# Reading a nanobody interface with a CENP-V/GFA domain

The target is a CENP-V/GFA domain-containing protein from an ascomycete fungus, or possibly one domain of it. Its binding site consists mostly of loops, with a few helix and strand residues.

Target sequence: MRTGYCEVPHTDRGNHSVAGIVTDEFLDFSASRGNDLRQAGLTNGCKWCLCVSRWKEAFDARTGDADPKVPKVVLRATNESALKGVPIDALTKFAVDAEAPNATSSS

Starting nanobody (VHH) binder: DVQLQESGGGLVQAGGSLRLSCAASGSIDDFYVGGWWRQAPGKEREFVARIIYDGTTHLADSVKGRFTISIDSAENTLALQMNRLKPEDTAVYYCFAIDDGNYWGQGTQVTVSS

Folding the sequences together gives this model.
């Protein structure tokens, strides 16, 4: 991701739609699952378009909502295709740009 | 299981150019990320460049402006064009790829003489 938005072209079989901010804990966890993003040169704090299933692995393995293994999400840069793999509530829970309970779901 | 094999290394004078290629046993278009690391004698591996599935590239500061990374779908290869080579570019260059798993090539030697 250069800046801004995770593009998900039709050729993206992995659905790399989640705009995440990786942590050392995520990088270690995901590497233990066969997804070693340090190989791509990523370090703690890097923004990256994550495969939705890889984000979900960390989310499902969390020990609580403060678990640093789950990458924070930048919702404005996350592609709608992420919703094919995780519910919006999961992404919002870890979003850096979710509104405070602004309830603007103005319905 | 994917196998990667580098080629194109060799000896070149400072200021010269080399083009490295990385052939993949599977389709290079299926990779999420492809790229290159290098390791000079007695030093740790150093990130050089990556290209991701949407064509976005990132190069290490030490090679930015001199190196270019690309995918050649027709040849099913990942390429690293290295221009204005310097003696400090001397290293073994390793191709890598990421899809569902992580893969490394065996390395190709690049030697830049002054």
């Amino acid at each position: 991701m250069r800046t801004g938005y995770c593009e998900v072209p039709h050729t993206d079989r992995g659905n790399h739609s989640v705009a995440g901010i990786v942590t050392d804990e995520f990088l270690d966890f995901s590497a233990s699952r066969g997804n070693d993003l340090r190989q791509a040169g990523l370090t703690n704090g890097c923004k990256w378009c994550l495969c939705v299933s890889r984000w979900k692995e960390a989310f499902d393995a969390r020990t609580g909502d403060a678990d640093p293994k789950v990458p924070k999400v930048v919702l404005r840069a996350t592609n709608e295709s992420a919703l094919k793999g995780v519910p919006i509530d999961a992404l919002t829970k870890f979003a850096v740009d979710a509104e405070a309970p602004n309830a603007t779901s103005s319905s | 299981d994917v196998q990667l094999q580098e080629s194109g290394g060799g000896l070149v004078q400072a200021g010269g150019s080399l083009r490295l290629s990385c052939a993949a046993s599977g389709s290079i278009d299926d990779f999420y990320v492809g790229g290159w690391w290098r390791q000079a004698p007695g030093k740790e591996r150093e990130f050089v460049a990556r290209i991701i599935y949407d064509g976005t590239t990132h190069l290490a500061d030490s090679v930015k402006g001199r190196f270019t990374i690309s995918i050649d779908s027709a040849e099913n290869t990942l390429a690293l064009q290295m221009n204005r080579l310097k003696p400090e570019d001397t290293a073994v260059y390793y191709c890598f790829a990421i899809d569902d798993g992580n893969y490394w090539g065996q390395g190709t030697q690049v030697t830049v003489s002054s």

Numbering is sequential along each chain, not by an antibody scheme. Every structure and every shift in binding here comes from computation, not experiment. Each step changes the parent sequence, meaning the best design so far.

## The binder's loops around target Gln39 and Trp48

Q: Binder Asn102, in CDR3, rests against target Asp36 and Gln39, hydrogen-bonding to the backbone of the first and to the second. What does N102Q do?

A: Computed binding goes down sharply, and the change is dropped. No reliable bound structure emerges. The extra methylene may push the amide past its partners.

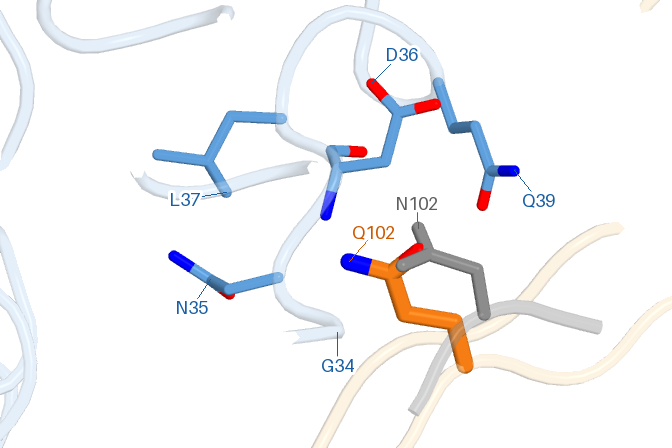
N102Q near target Asp36 and Gln39, with the old side chain gray, the new one orange and target residues blue. Throughout, dashed lines are the polar contacts of just the one model drawn; the text counts only contacts that most of the models share.

Q: In CDR1, binder Tyr32 lies against target His16 and Trp48, with hydrogen bonds to Trp48 and the Cys49 backbone. How does Y32R fare?

A: It is predicted to be harmless but no gain, so the parent sequence stays. The binder shifts, and Arg32 meets both rings without those hydrogen bonds, suggesting that packing matters more here.

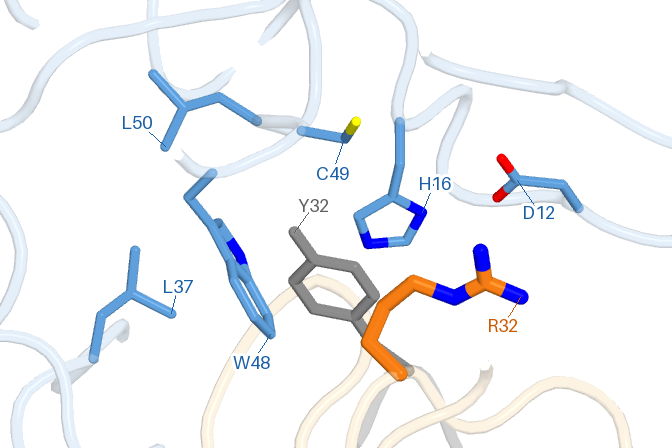
Y32R among target His16, Trp48 and Cys49.

Q: Binder Thr56, in CDR2, touches target Arg2, while binder Ile98, in CDR3, covers target Gln39 and Ala40. What follows from T56L with I98F?

A: The pair is predicted to be harmful and is set aside. Leu56 meets target Met1 instead, and Phe98 trades target Gln39 for Leu37. Other binder contacts with Gln39, Ala40 and Cys49 disappear. Added bulk may unsettle the fit, though neither change is tested alone.

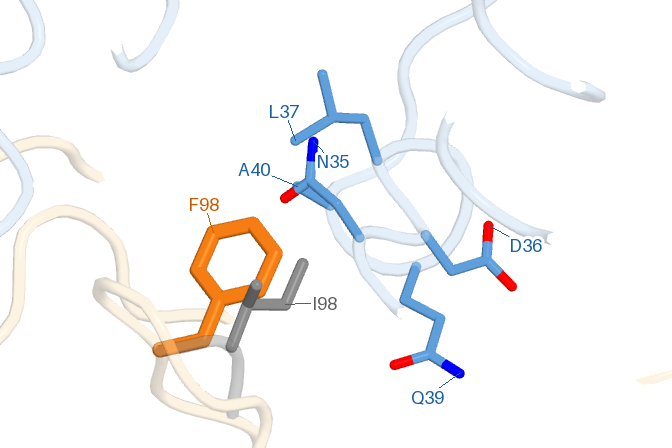
I98F beside target Leu37, Gln39 and Ala40.

Q: Y32F removes the hydroxyl from the binder ring facing target His16 and Trp48, and G101R adds a side chain where CDR3 grazes target Gly34. What is their joint effect?

A: Computed binding goes up, and both join the parent sequence. Phe32 nestles against target His16, Trp48 and Cys49, while Arg101 only brushes target Gly34 and Arg54. The backbone of binder Asp99 gains a hydrogen bond to His16. A nonpolar ring plausibly suits this aromatic patch, but this step cannot divide the credit.

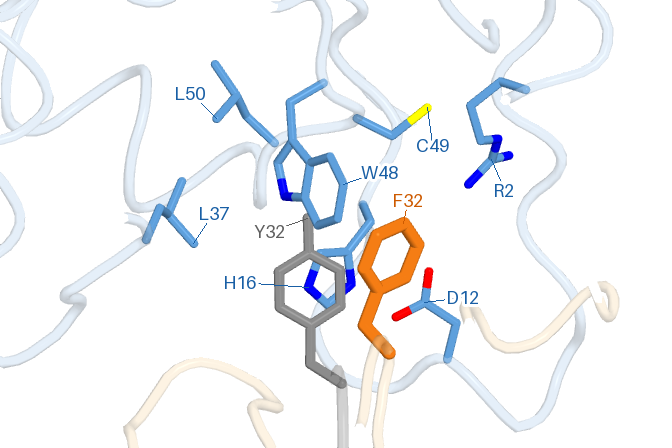
Y32F with target His16, Leu37, Trp48 and Cys49.

Q: Binder Arg50, in CDR2, hydrogen-bonds to the target's Ala40 backbone and leans on Ala40 and Trp48. What happens with R50L?

A: It is predicted to be very harmful, so Arg50 stays. Leu50 retains only the packing with Ala40, and binder Val33 and Phe47 lose touch with that residue. A hydrophobic side chain may sit poorly beside polar backbone atoms.

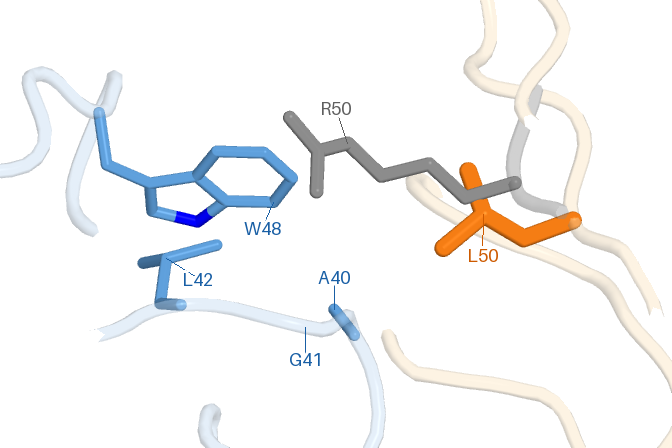
R50L near target Ala40, Gly41 and Trp48.

Q: Binder Phe32 contacts target His16, Trp48 and Cys49, and the backbone of binder Tyr103, in CDR3, hydrogen-bonds to target Gln39. What about F32G with Y103P?

A: Computed binding goes down steeply, and neither is kept. The binder cannot be placed with confidence. Glycine removes the ring, and proline constrains the backbone and lacks its amide hydrogen, so either could be responsible.

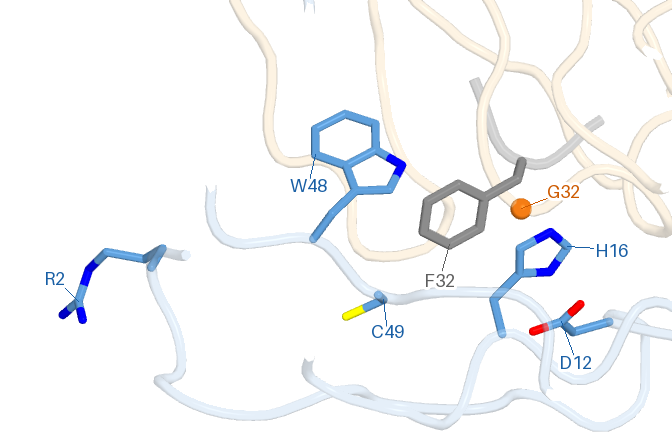
F32G facing target His16, Trp48 and Cys49.

Q: Binder Arg101 makes only glancing contact with target Gly34 and Arg54. Does R101T matter?

A: The change is predicted to be harmful, and arginine remains. Thr101 still skims Gly34, and such faint contacts do not explain the loss.

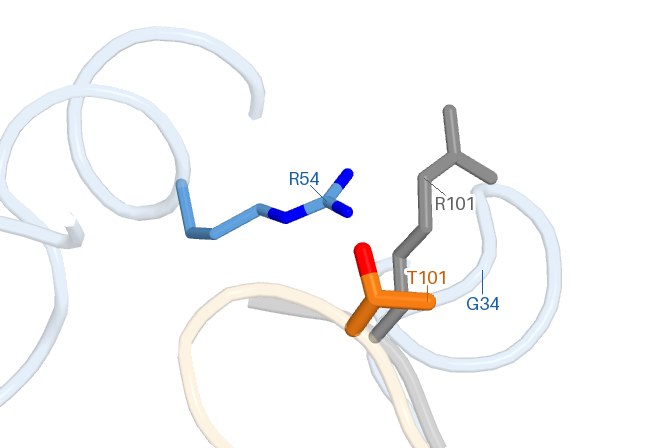
R101T beside target Gly34 and Arg54.

Q: At the base of CDR3, binder Phe96 sits against target Gln39 and Ala40. Where does F96A lead?

A: Computed binding goes down, leaving the parent sequence in place. Ala96 has no lasting target contact, and the binder's framework loses the Trp37 hydrogen bond to Gln39 and the Phe47 contacts with target Ala40 and Gly41. Alanine is probably too short to fill the space.

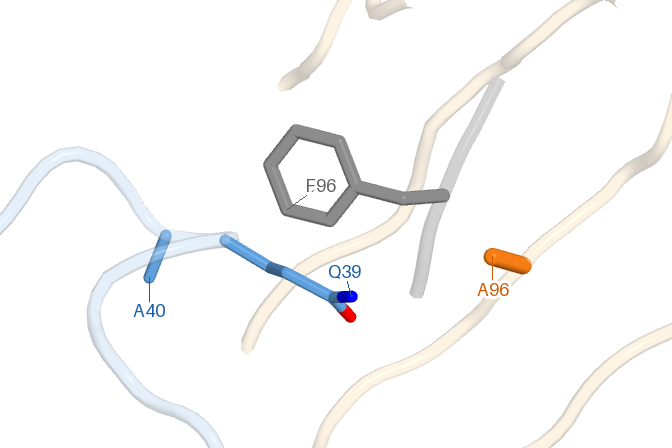
F96A opposite target Gln39 and Ala40.

## CDR2 and its neighboring loops

Q: Binder Ile52 touches target Trp48, while binder Tyr53 lies along target Glu7 and Pro9 and hydrogen-bonds to the Glu7 backbone. What do I52Y and Y53R do together?

A: They are predicted to be helpful, and both are carried forward. Tyr52 stays on Trp48 and adds a hydrogen bond to the target's Ala40 backbone. Arg53 keeps the Glu7 bond and Pro9 contact and forms a salt bridge with target Asp12. These polar links may jointly outweigh some lost framework contacts and the like charges that now approach each other at CDR3.

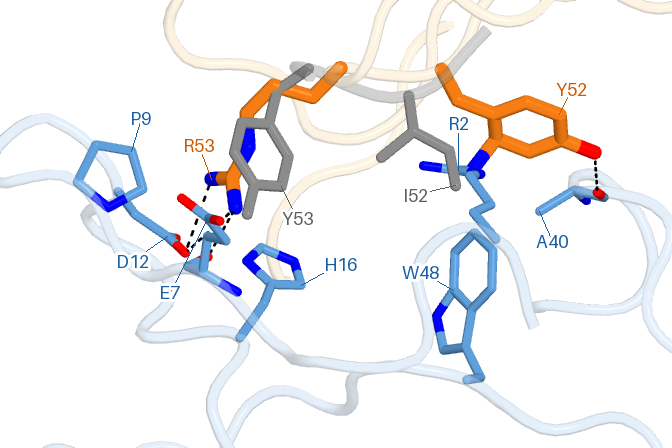
I52Y and Y53R with target Glu7, Pro9, Asp12, Ala40 and Trp48.

Q: Binder Arg50 still touches target Ala40 and bonds to its backbone. How does R50Y compare?

A: Computed binding goes far down, and the change is discarded. With no dependable structure to inspect, one guess is that a rigid, largely hydrophobic ring fits badly against this stretch of backbone.

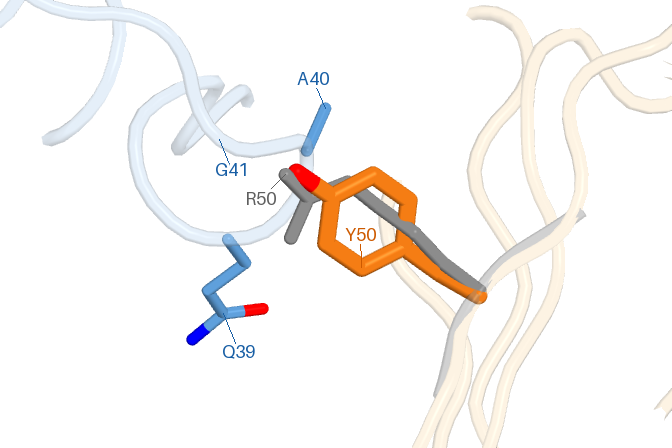
R50Y, laid onto the earlier design's pose, near target Gln39, Ala40 and Gly41.

Q: Binder Phe32 rests on target His16, Trp48 and Cys49, and binder Asn102 now hydrogen-bonds with target Gly34, Asp36 and Gln39. What comes of F32Y with N102S?

A: This step is predicted to be harmful and is not retained. Ser102 keeps those partners, but Tyr32 leaves Cys49, and binder Tyr52 and Arg53 lose their bonds to the target backbone. Those losses may outweigh the contacts gained elsewhere, though which change causes them is unclear.

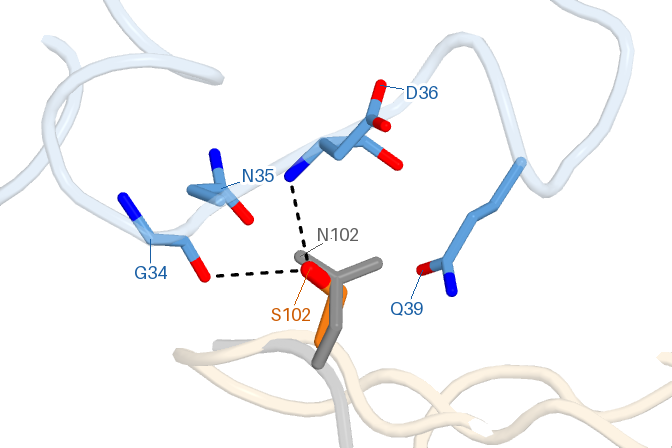
N102S among target Gly34, Asp36 and Gln39.

Q: Binder Tyr52 links target Trp48 and the Ala40 backbone, while binder Asp54 just reaches target Arg2 and Thr3. What is the effect of Y52F with D54R?

A: Computed binding goes down by a wide margin, so the parent sequence stands. Phe52 keeps Trp48 but has no hydroxyl to bond with Ala40. The binder's new Arg54 grazes target Met1 and Arg2, and its neighbor Arg53 loses the Glu7 bond and Pro9 contact. The missing hydroxyl, a positive charge near Arg2, or both could account for this.

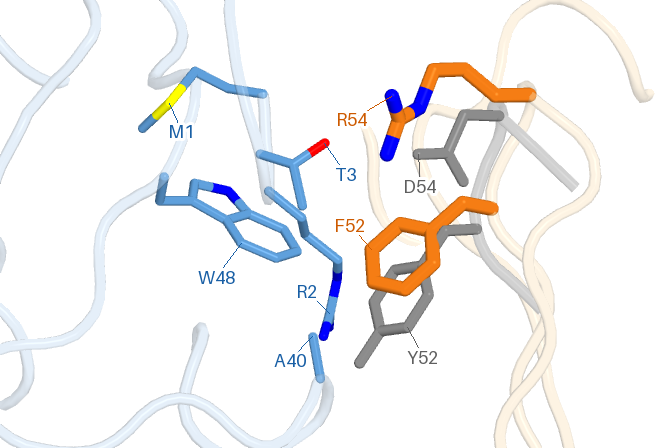
Y52F and D54R with target Met1, Arg2, Ala40 and Trp48.

## The rim and the Gln39–Ala40 patch

Q: Binder Asp30, in CDR1, forms a salt bridge with target Arg13. What does lengthening it through D30E do?

A: Computed binding holds about level, and Asp30 is kept. Glu30 lies against Arg13 without the salt bridge, which suggests that this ion pair adds little.

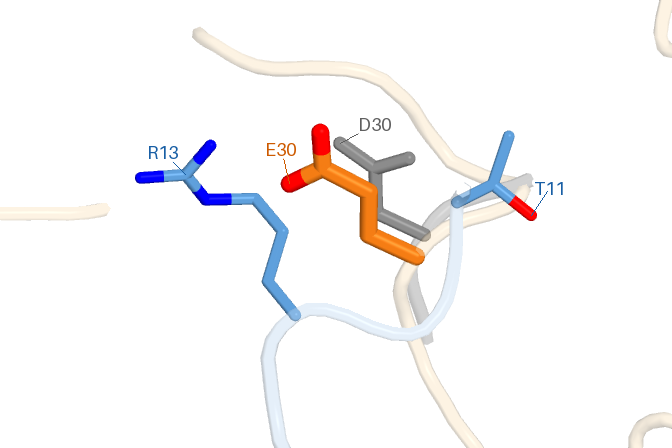
D30E near target Thr11 and Arg13.

Q: R50N puts a short amide where binder Arg50 contacts target Ala40 and its backbone. How does the design respond?

A: The change is predicted to be harmless, though without a gain it is not adopted. Asn50 only skims target Gln39, Ala40 and Gly41. Given the results for leucine and tyrosine, a strongly polar side chain may matter more than arginine's hydrogen bond, at least with binder Tyr52 also bonding to Ala40.

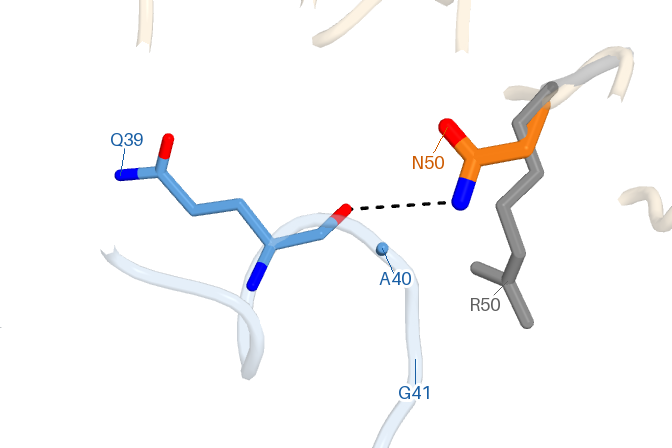
R50N beside target Gln39, Ala40 and Gly41.

Q: Binder Phe31, in CDR1, has no persistent contact with the target. What does F31Y bring?

A: Computed binding is essentially unchanged, and Phe31 stays. Tyr31 finds no steady partner either. The salt bridge from binder Asp30 to target Arg13 disappears, again hinting that it is dispensable.

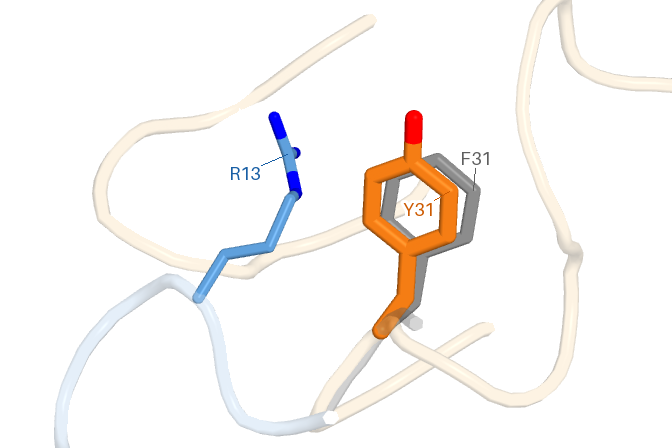
F31Y with target Arg13.

Q: Binder Asp54 lightly touches target Arg2 and Thr3. What happens with D54S?

A: It is predicted to be harmful, so aspartate remains. Ser54 makes no stable target contact. Losing a negative charge near Arg2 is a likely reason, and it also fits the step that included D54R.

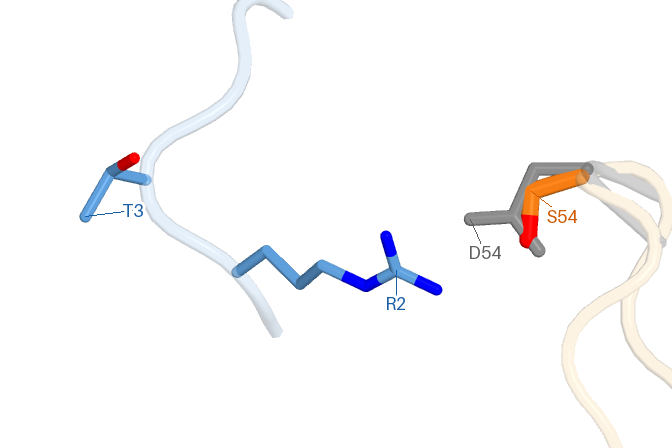
D54S near target Arg2 and Thr3.

Q: In the current parent sequence, binder Phe96 only brushes target Gln39. What does F96I do?

A: Computed binding goes up, and the change is adopted. Ile96 settles against Gln39. Its branched side chain may fit this space better than a flat ring, while supplying the bulk that alanine lacks.

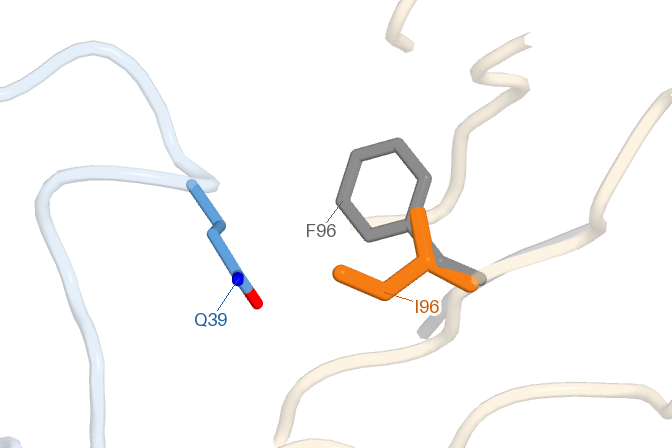
F96I beside target Gln39.

## The interface as a whole

The best design carries Y32F, I52Y, Y53R, F96I and G101R. Its predicted binding is far better than that of the start, and its interface is modelled with confidence.

Final sequence: DVQLQESGGGLVQAGGSLRLSCAASGSIDDFFVGGWWRQAPGKEREFVARIYRDGTTHLADSVKGRFTISIDSAENTLALQMNRLKPEDTAVYYCIAIDDRNYWGQGTQVTVSS

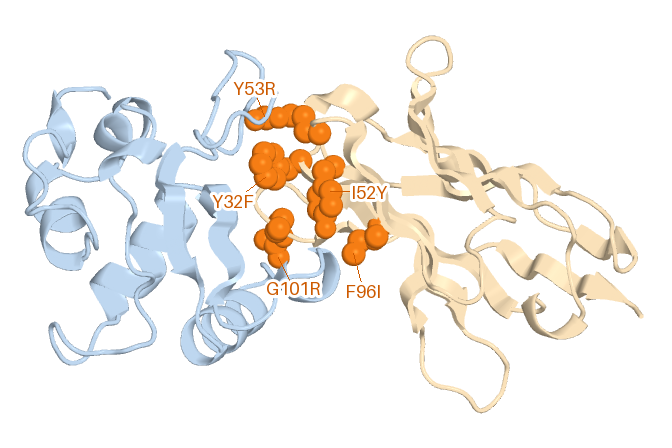
The final complex, with the target pale blue, the binder pale orange and side chains that differ from the start as orange spheres.

Over target Gln39 and Ala40, the predictions favor branched hydrophobic side chains, supplied by binder Val33, Ile96 and Ile98, with framework Trp37 and Trp104 alongside. Binder Asn102 adds a short amide that bonds with the target's Gly34 to Gln39 stretch. Against target Trp48, they favor binder Phe32, which also meets target His16, and Tyr52, which also bonds to the Ala40 backbone.

Toward the target's N-terminus, they favor complementary charges: binder Arg53 pairs with target Asp12, and binder Asp54 forms a salt bridge with target Arg2 in the final model. Support for Phe32, Tyr52 and Arg53 comes only from paired changes. Binder position 101 prefers arginine to threonine despite the nearby target Arg54, for reasons the contacts leave open, while positions 30 and 31 tolerate conservative changes.

In the binder, the predictions argue against leucine or tyrosine at 50, where arginine or asparagine serves, and against alanine at 96, glutamine at 102 and loss of the negative charge at 54.